Q: What surface of the target does this nanobody cover?

A: It covers a helix with exposed hydrophobic and charged side chains, plus neighbouring loops, on the bacterial enzyme 2-C-methyl-D-erythritol 4-phosphate cytidylyltransferase. All structures and substitution effects here come from computer predictions, not measurements.

Q: The target sequence is: MSTSPEVPMSKVTVLIPAAGMGRRMGKAVAKQFLPLGDKPMLAHTLLAFQRTSEIDEIIPILSREDMEGCLRDIIEQYHITKVRTLVVGGKERQDSVMNGLQKLEKDASVVLVHDGVRPFVTPDMIRESIEPARKGECIAVGVPLKDTVKEVDDKQLVRHTLERSRLWAIQTPQAFPVKILKRAYEESYKHHVYGTDDATLVERAGGTVRVIMGSYENIKITTPEDLILAEEILKRR

The starting binder, numbered sequentially rather than by an antibody scheme, is: QLQLVESGGGLVQAGGSMRLSCAASRNIDYSFMGWHRQAPGKQRELVAKILLRNTDYADSVKGRFTISRDNTKNTVYLQMNSLKVEDTAVYYCAAEVFLEGETYWGQGTQVTVSS

The two are predicted to dock like this:
């Protein structure tokens, strides 16, 4: 029996956490399904990855009640053929990503994690994060901070002004060798470490993360004001 | 309750073809559907899966097996070509219904490939 070269290993999978967290009964629509232009926000996000040839598989991570609607109104409607499975989310974003990591195919060698509510990611940004990850690097996209950042105490008194010239706002996608990210997640649960992003878990497990340039338009849409801005960004594209 | 009934198994000579069917008792349009098999003395393994029109296959059957569905009949098929003795197994249809969080299984159909 001959073996195929497994370096093609190279299957590149993106996990898209898009499960609402702590939502009360009575919410009409989860924010990733709100319209943005002529499509749901999540559709824009998934299409960016669908259109990127270096991505082999897309795994949306959703609450159970959102799965049929997502299949009907997004995946089927917009022909997103790289989605071949769905994953149910957990209580926190970190738990959702862990659930997705457990569903990676055996031949996946690079994993990206990208927020479902960042619809303006571009194929170039995706590609630029993948290439170093194929070489064993851990990558996050980000942009230099524009605003001065202060550390404040419980009384909102300023304790320190941080050196802005060395600070970046971190975005997604974040790209990793699968083995590194899986180990970082295993260590995080063993040591009760929780982070706001995946790169933090890699750092805490002793890994090195490099930041590459993202875009100031690659916003995370979390508020009604963000959606207004997003509509303006979409018009200019 | 979702019931799955497999049919189409039997005895076939190596190099032959066979089509399995899995009839579902209700709508499966947005269910994750799959075929699994269990050879004597081995663990059950996924053979093929389908979600909407998006398919995936175990390496051992790629190019030989094709999963498909006919939603008007609530039926999923497994077309098996170029059969090998090592394809001998009990084949099970499975359905995962996302809203329920349940996986349903058929009782299986025997496929025996003789040399």
């Amino acid at each position: 029996m001959s073996t195929s070269p497994e370096v093609p290993m190279s299957k590149v999978t993106v996990l898209i956490p898009a499960a609402g967290m702590g939502r009360r009964m009575g919410k009409a629509v989860a924010k990733q399904f709100l319209p943005l232009g002529d499509k749901p926000m999540l559709a824009h996000t998934l299409l960016a990855f669908q259109r990127t040839s270096e991505i082999d598989e897309i795994i949306p991570i959703l609450s159970r009640e959102d799965m049929e609607g997502c299949l009907r109104d997004i995946i089927e409607q917009y022909h997103i053929t790289k989605v071949r499975t769905l994953v149910v989310g957990g209580k926190e974003r970190q738990d959702s990503v862990m659930n997705g990591l457990q569903k990676l195919e055996k031949d996946a060698s690079v994993v990206l994690v990208h927020d479902g509510v960042r619809p303006f990611v571009t194929p170039d940004m995706i590609r630029e994060s993948i290439e170093p990850a194929r070489k064993g690097e851990c990558i996050a996209v980000g942009v230099p901070l524009k605003d001065t950042v202060k550390e404040v105490d419980d009384k909102q008194l300023v304790r320190h002004t941080l050196e802005r010239s060395r600070l970046w706002a971190i975005q997604t996608p974040q790209a990793f060798p699968v083995k590194i990210l899986k180990r970082a997640y295993e260590e995080s649960y063993k040591h009760h470490v929780y982070g706001t992003d995946d790169a933090t878990l890699v750092e805490r497990a002793g890994g090195t993360v490099r930041v590459i340039m993202g875009s100031y338009e690659n916003i995370k849409i979390t508020t009604p004001e963000d959606l207004i801005l997003a509509e303006e960004i979409l018009k200019r594209r | 309750q979702l019931q799955l009934v497999e049919s189409g198994g039997g005895l076939v000579q190596a190099g032959g073809s066979m089509r399995l069917s899995c009839a579902a008792s209700r709508n499966i349009d947005y269910s994750f559907m799959g075929w699994h098999r269990q050879a004597p003395g081995k663990q059950r393994e996924l053979v093929a899966k389908i979600l909407l029109r998006n398919t995936d296959y175990a390496d051992s059957v790629k190019g030989r097996f094709t999963i498909s569905r006919d939603n008007t009949k609530n039926t999923v098929y497994l077309q098996m070509n170029s059969l090998k003795v090592e394809d001998t197994a009990v084949y099970y249809c499975a359905a995962e219904v996302f809203l329920e969080g349940e996986t349903y299984w058929g009782q299986g159909t025997q496929v025996t490939v003789s040399s």

What do Y30I and N54D do together?

A: The variant is predicted to bind far worse. Binder Y30, in CDR1, lies against target E68, L71 and R72 and hydrogen-bonds to E76. Binder N54, in CDR2, hydrogen-bonds to the target backbone at I80 and V83. The variant has no reliable placement, and neither substitution can be blamed alone.

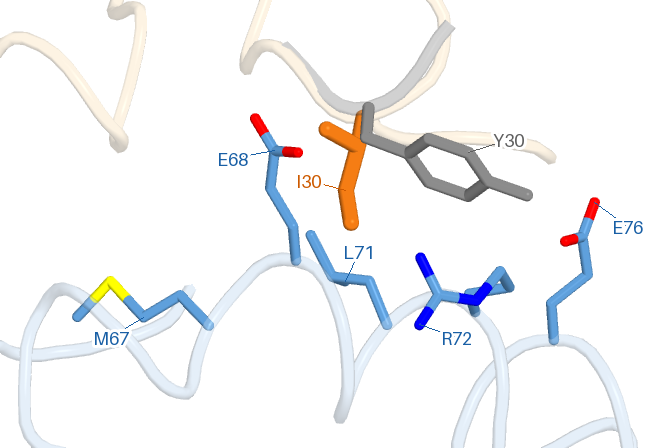
Y30I is overlaid on the earlier pose, with the old side chain gray, the new one orange and target M67, E68, L71, R72 and E76 blue. These views use one predicted model apiece and draw its polar contacts as dashes; the text follows the consensus of the predictions, so the two can differ.

Q: What about L99S, in CDR3?

A: The modelled interface improves greatly, making this the baseline, the design that subsequent substitutions build on. Leucine rests against target E65, whereas serine only grazes R64. A small, neutral, polar residue probably suits this charged patch better than a hydrophobic one.

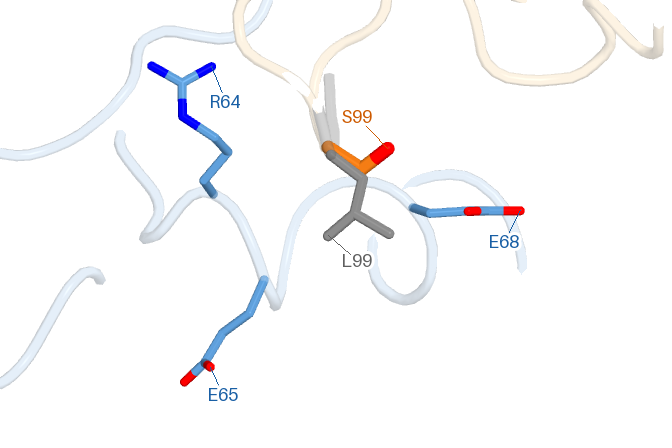
L99S is shown beside target R64, E65 and E68.

Q: How does the step combining F32Q, N54S and S99L fare?

A: It is predicted to bind worse. Binder Q32 gains a hydrogen bond to the target's R84 backbone, but S54 bonds to the backbone of T81 instead of I80 and V83. Binder D56 also loses a salt bridge with R84. Restoring leucine at 99 could by itself explain the decline.

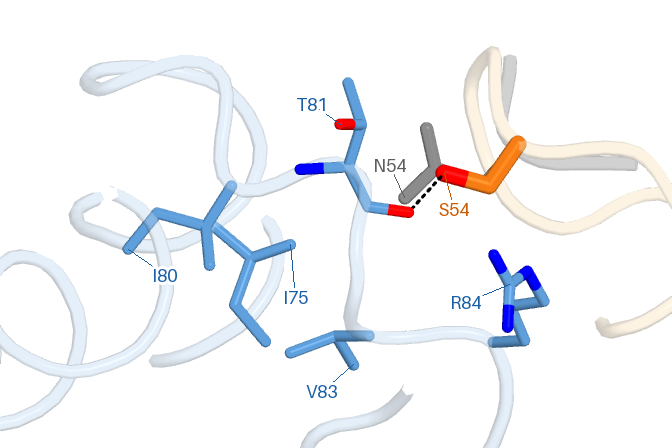
N54S is shown with target I80, T81 and V83.

Q: And N54Y alone?

A: The modelled interface deteriorates sharply, leaving no dependable pose. Asparagine's short amide can both donate and accept hydrogen bonds against the target backbone, and a tyrosine ring is probably too bulky to take its place.

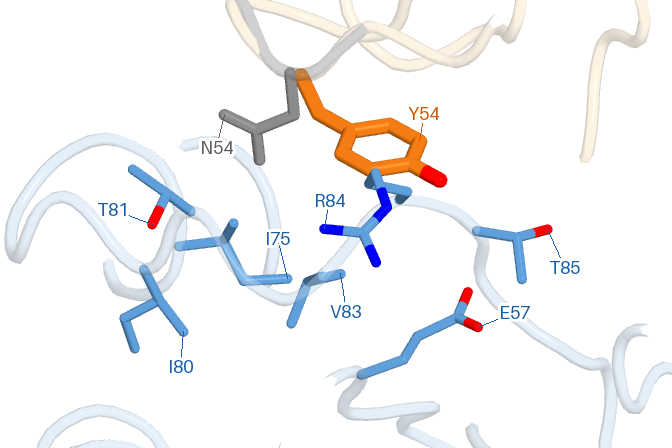
N54Y is overlaid on the earlier pose near target I80, T81 and V83.

Q: What happens with N54Q and S99E?

A: Predicted binding is far worse, and the binder's position becomes uncertain. Glutamine may push the amide beyond its backbone partners, while glutamate brings negative charge near target E65 and E68. Either could be responsible.

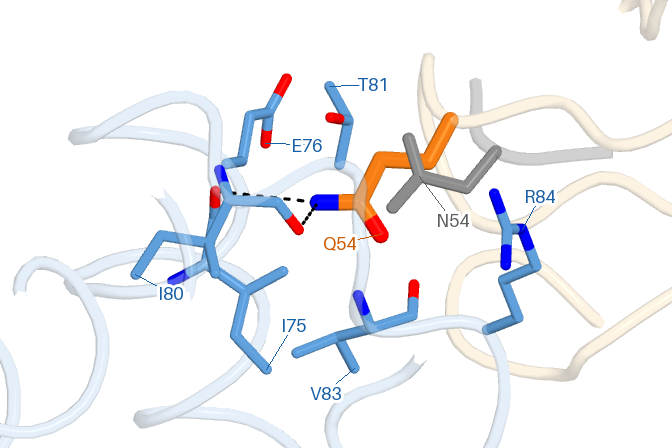
N54Q appears among target I75, I80, T81 and V83.

Q: What about F32E with R53K?

A: This pair is predicted to bind far better and becomes the baseline. Binder F32, in CDR1, only brushes target R84 and T85, while E32 hydrogen-bonds to T85. Replacing an underused aromatic ring plausibly helps. Binder position 53 makes no lasting contact either way, though this step cannot exclude a contribution from it.

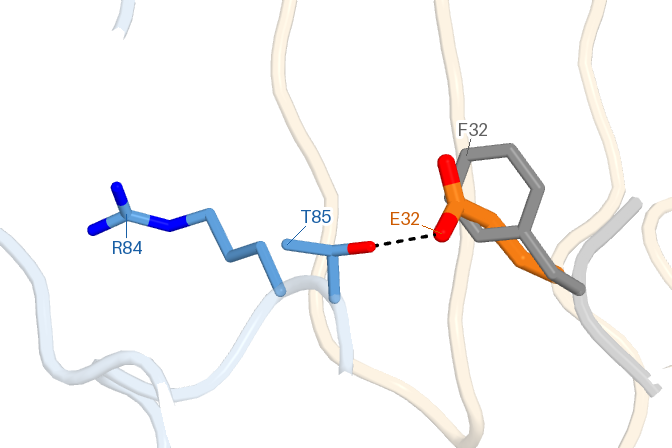
F32E is shown next to target R84 and T85.

Q: And E32S with K53R?

A: The prediction is essentially unchanged, so the baseline keeps E32 and K53. Serine skims target R84 and lacks the T85 bond, which suggests that bond is dispensable. This variant differs from the previous baseline only by F32S, so removing phenylalanine looks like the main source of the earlier gain.

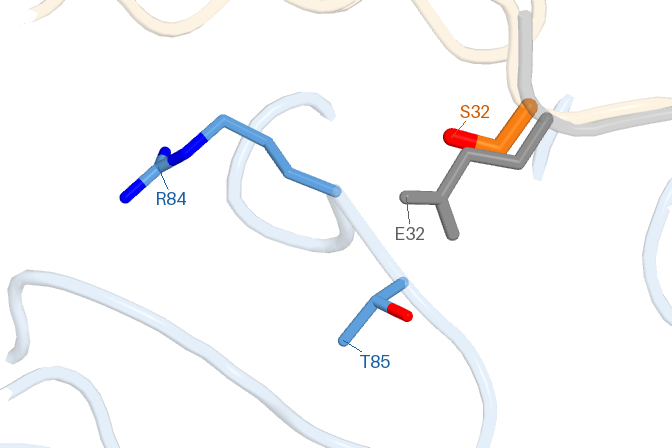
E32S appears beside target R84 and T85.

Q: What does L51F do, in CDR2?

A: It makes the modelled interface much worse. Like leucine, phenylalanine sits against target L71, R84 and T85, but its neighbours' contacts shift. Binder L52 loses target L71 and I75, and binder E32 loses its T85 bond, although binder N54 gains contacts with T81 and R84. The larger ring seems to disturb a close fit.

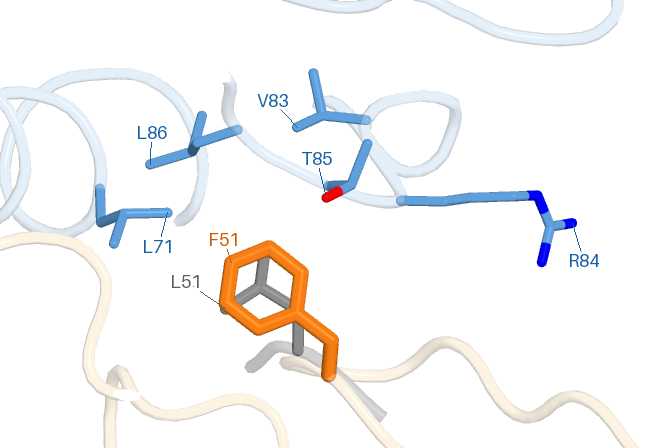
L51F is shown with target L71, R84 and T85.

Q: How about E32Y, N54S and S99L together?

A: The combination is predicted to bind far worse. With no trustworthy pose, contacts cannot explain it. It does restore a ring at 32, remove the amide at 54 and return leucine to 99, all of which earlier steps make suspect.

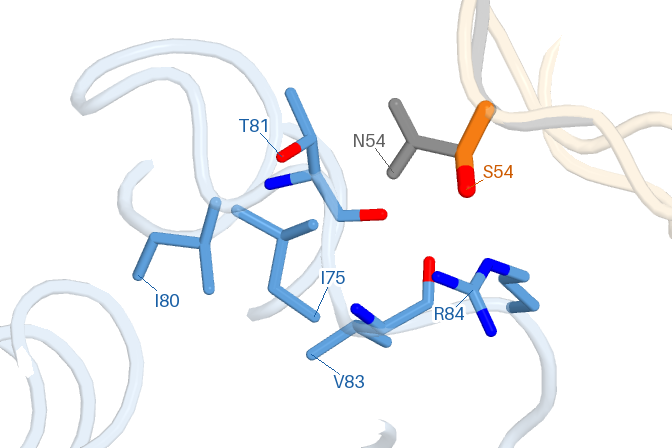
N54S is overlaid on the earlier pose beside target I80, T81 and V83.

Q: What follows from E32S, M33N and L51F?

A: The modelled interface deteriorates greatly. Neither S32 nor position 33 of the binder holds a steady contact, and F51 meets target V83 in place of T85. Binder L52 again loses target L71, N54 trades its backbone bond from target I80 to T81, and D56 leaves target R84. This resembles L51F alone, though the other substitutions may contribute.

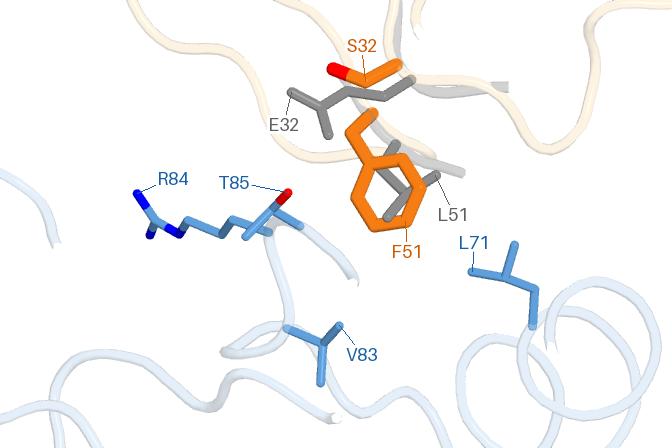
L51F and E32S are shown with target L71, V83, R84 and T85.

Q: And L51W?

A: Predicted binding falls steeply, and the binder cannot be placed with confidence. Tryptophan is larger still than phenylalanine, supporting the idea that the space between target L71, R84 and T85 fits leucine but not an aromatic ring.

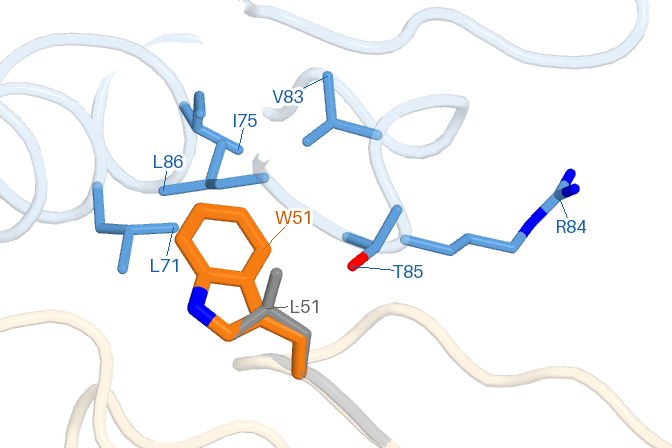
L51W is overlaid on the earlier pose near target L71, R84 and T85.

Q: What do Y30L, E32N and T55Q do?

A: The modelled interface improves, and all three enter the baseline. Binder L30 keeps tyrosine's contacts with target E68, L71 and R72, without the E76 hydrogen bond. N32 bonds to the target's R84 backbone instead of T85, while Q55, like threonine, only grazes R84. Binder S99 now rests against target E68 and hydrogen-bonds to it. No single substitution can take the credit.

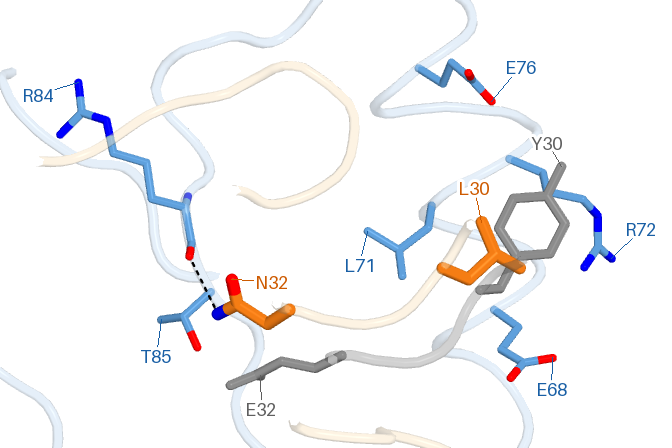
Y30L and E32N appear with target E68, L71, R72, E76, R84 and T85.

Q: How does S99Y compare?

A: It is predicted to bind worse. Tyrosine still lies against target E68 but loses the hydrogen bond, probably because the ring holds its hydroxyl too far out.

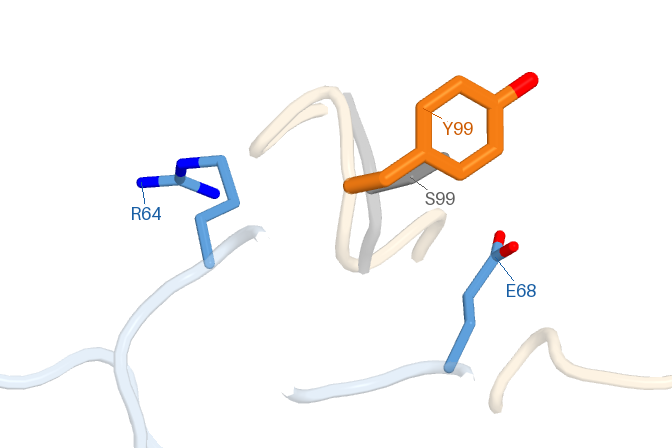
S99Y is shown near target R64 and E68.

Q: And L52F with S99D?

A: The modelled interface deteriorates markedly. Binder F52 keeps target L71 and E76 but loses I75. D99 bonds through its backbone to target R64 and gives up E68, which may repel it. Binder L30 also loses target L71 and R72. Binder N32 shifts from target R84 to T85 and L86, and binder K49 gains a salt bridge with target E57, evidently without compensating. The two substitutions' effects cannot be separated.

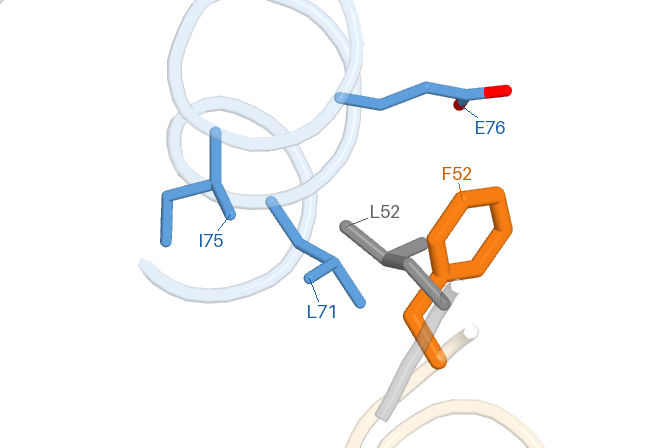
L52F is shown against target L71, I75 and E76.

Q: Which design ranks highest overall?

A: The baseline carrying Y30L, F32N, R53K, T55Q and L99S relative to the start. It is predicted to bind far better than the start, with a confidently modelled interface. Its sequence is: QLQLVESGGGLVQAGGSMRLSCAASRNIDLSNMGWHRQAPGKQRELVAKILLKNQDYADSVKGRFTISRDNTKNTVYLQMNSLKVEDTAVYYCAAEVFSEGETYWGQGTQVTVSS

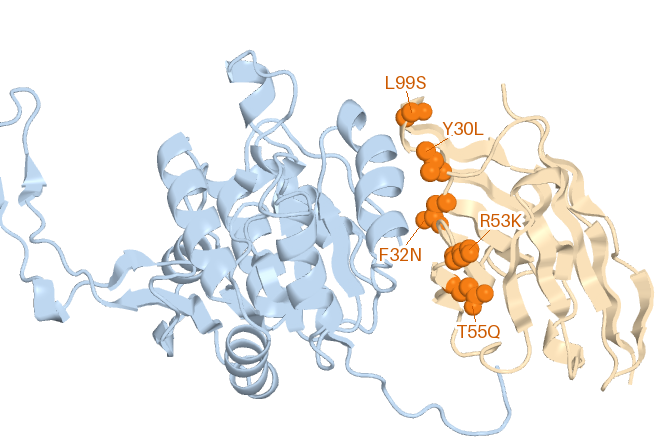
The final complex shows the target in pale blue and the binder in pale orange, with side chains that differ from the start as orange spheres.

Q: What does this target want from a binder?

A: The predictions favor hydrophobic packing around target L71, flanked by compact polar residues. Binder L30, L51, L52 and F98 supply that packing, and K49 forms a salt bridge with target E105, although F98 and K49 are never varied. The preferred polar residues are asparagine at binder position 54, bonding to the target backbone at I80 and V83, serine at 99 beside target E68, and a nonaromatic side chain such as asparagine, glutamate or serine at 32.

The predictions argue most clearly against aromatic rings at 51, tyrosine at 54, phenylalanine at 32 and bulky residues at 99. Acidic residues at 99, phenylalanine at 52 and other replacements for N54 also look unfavorable, but that evidence comes only from combined substitutions.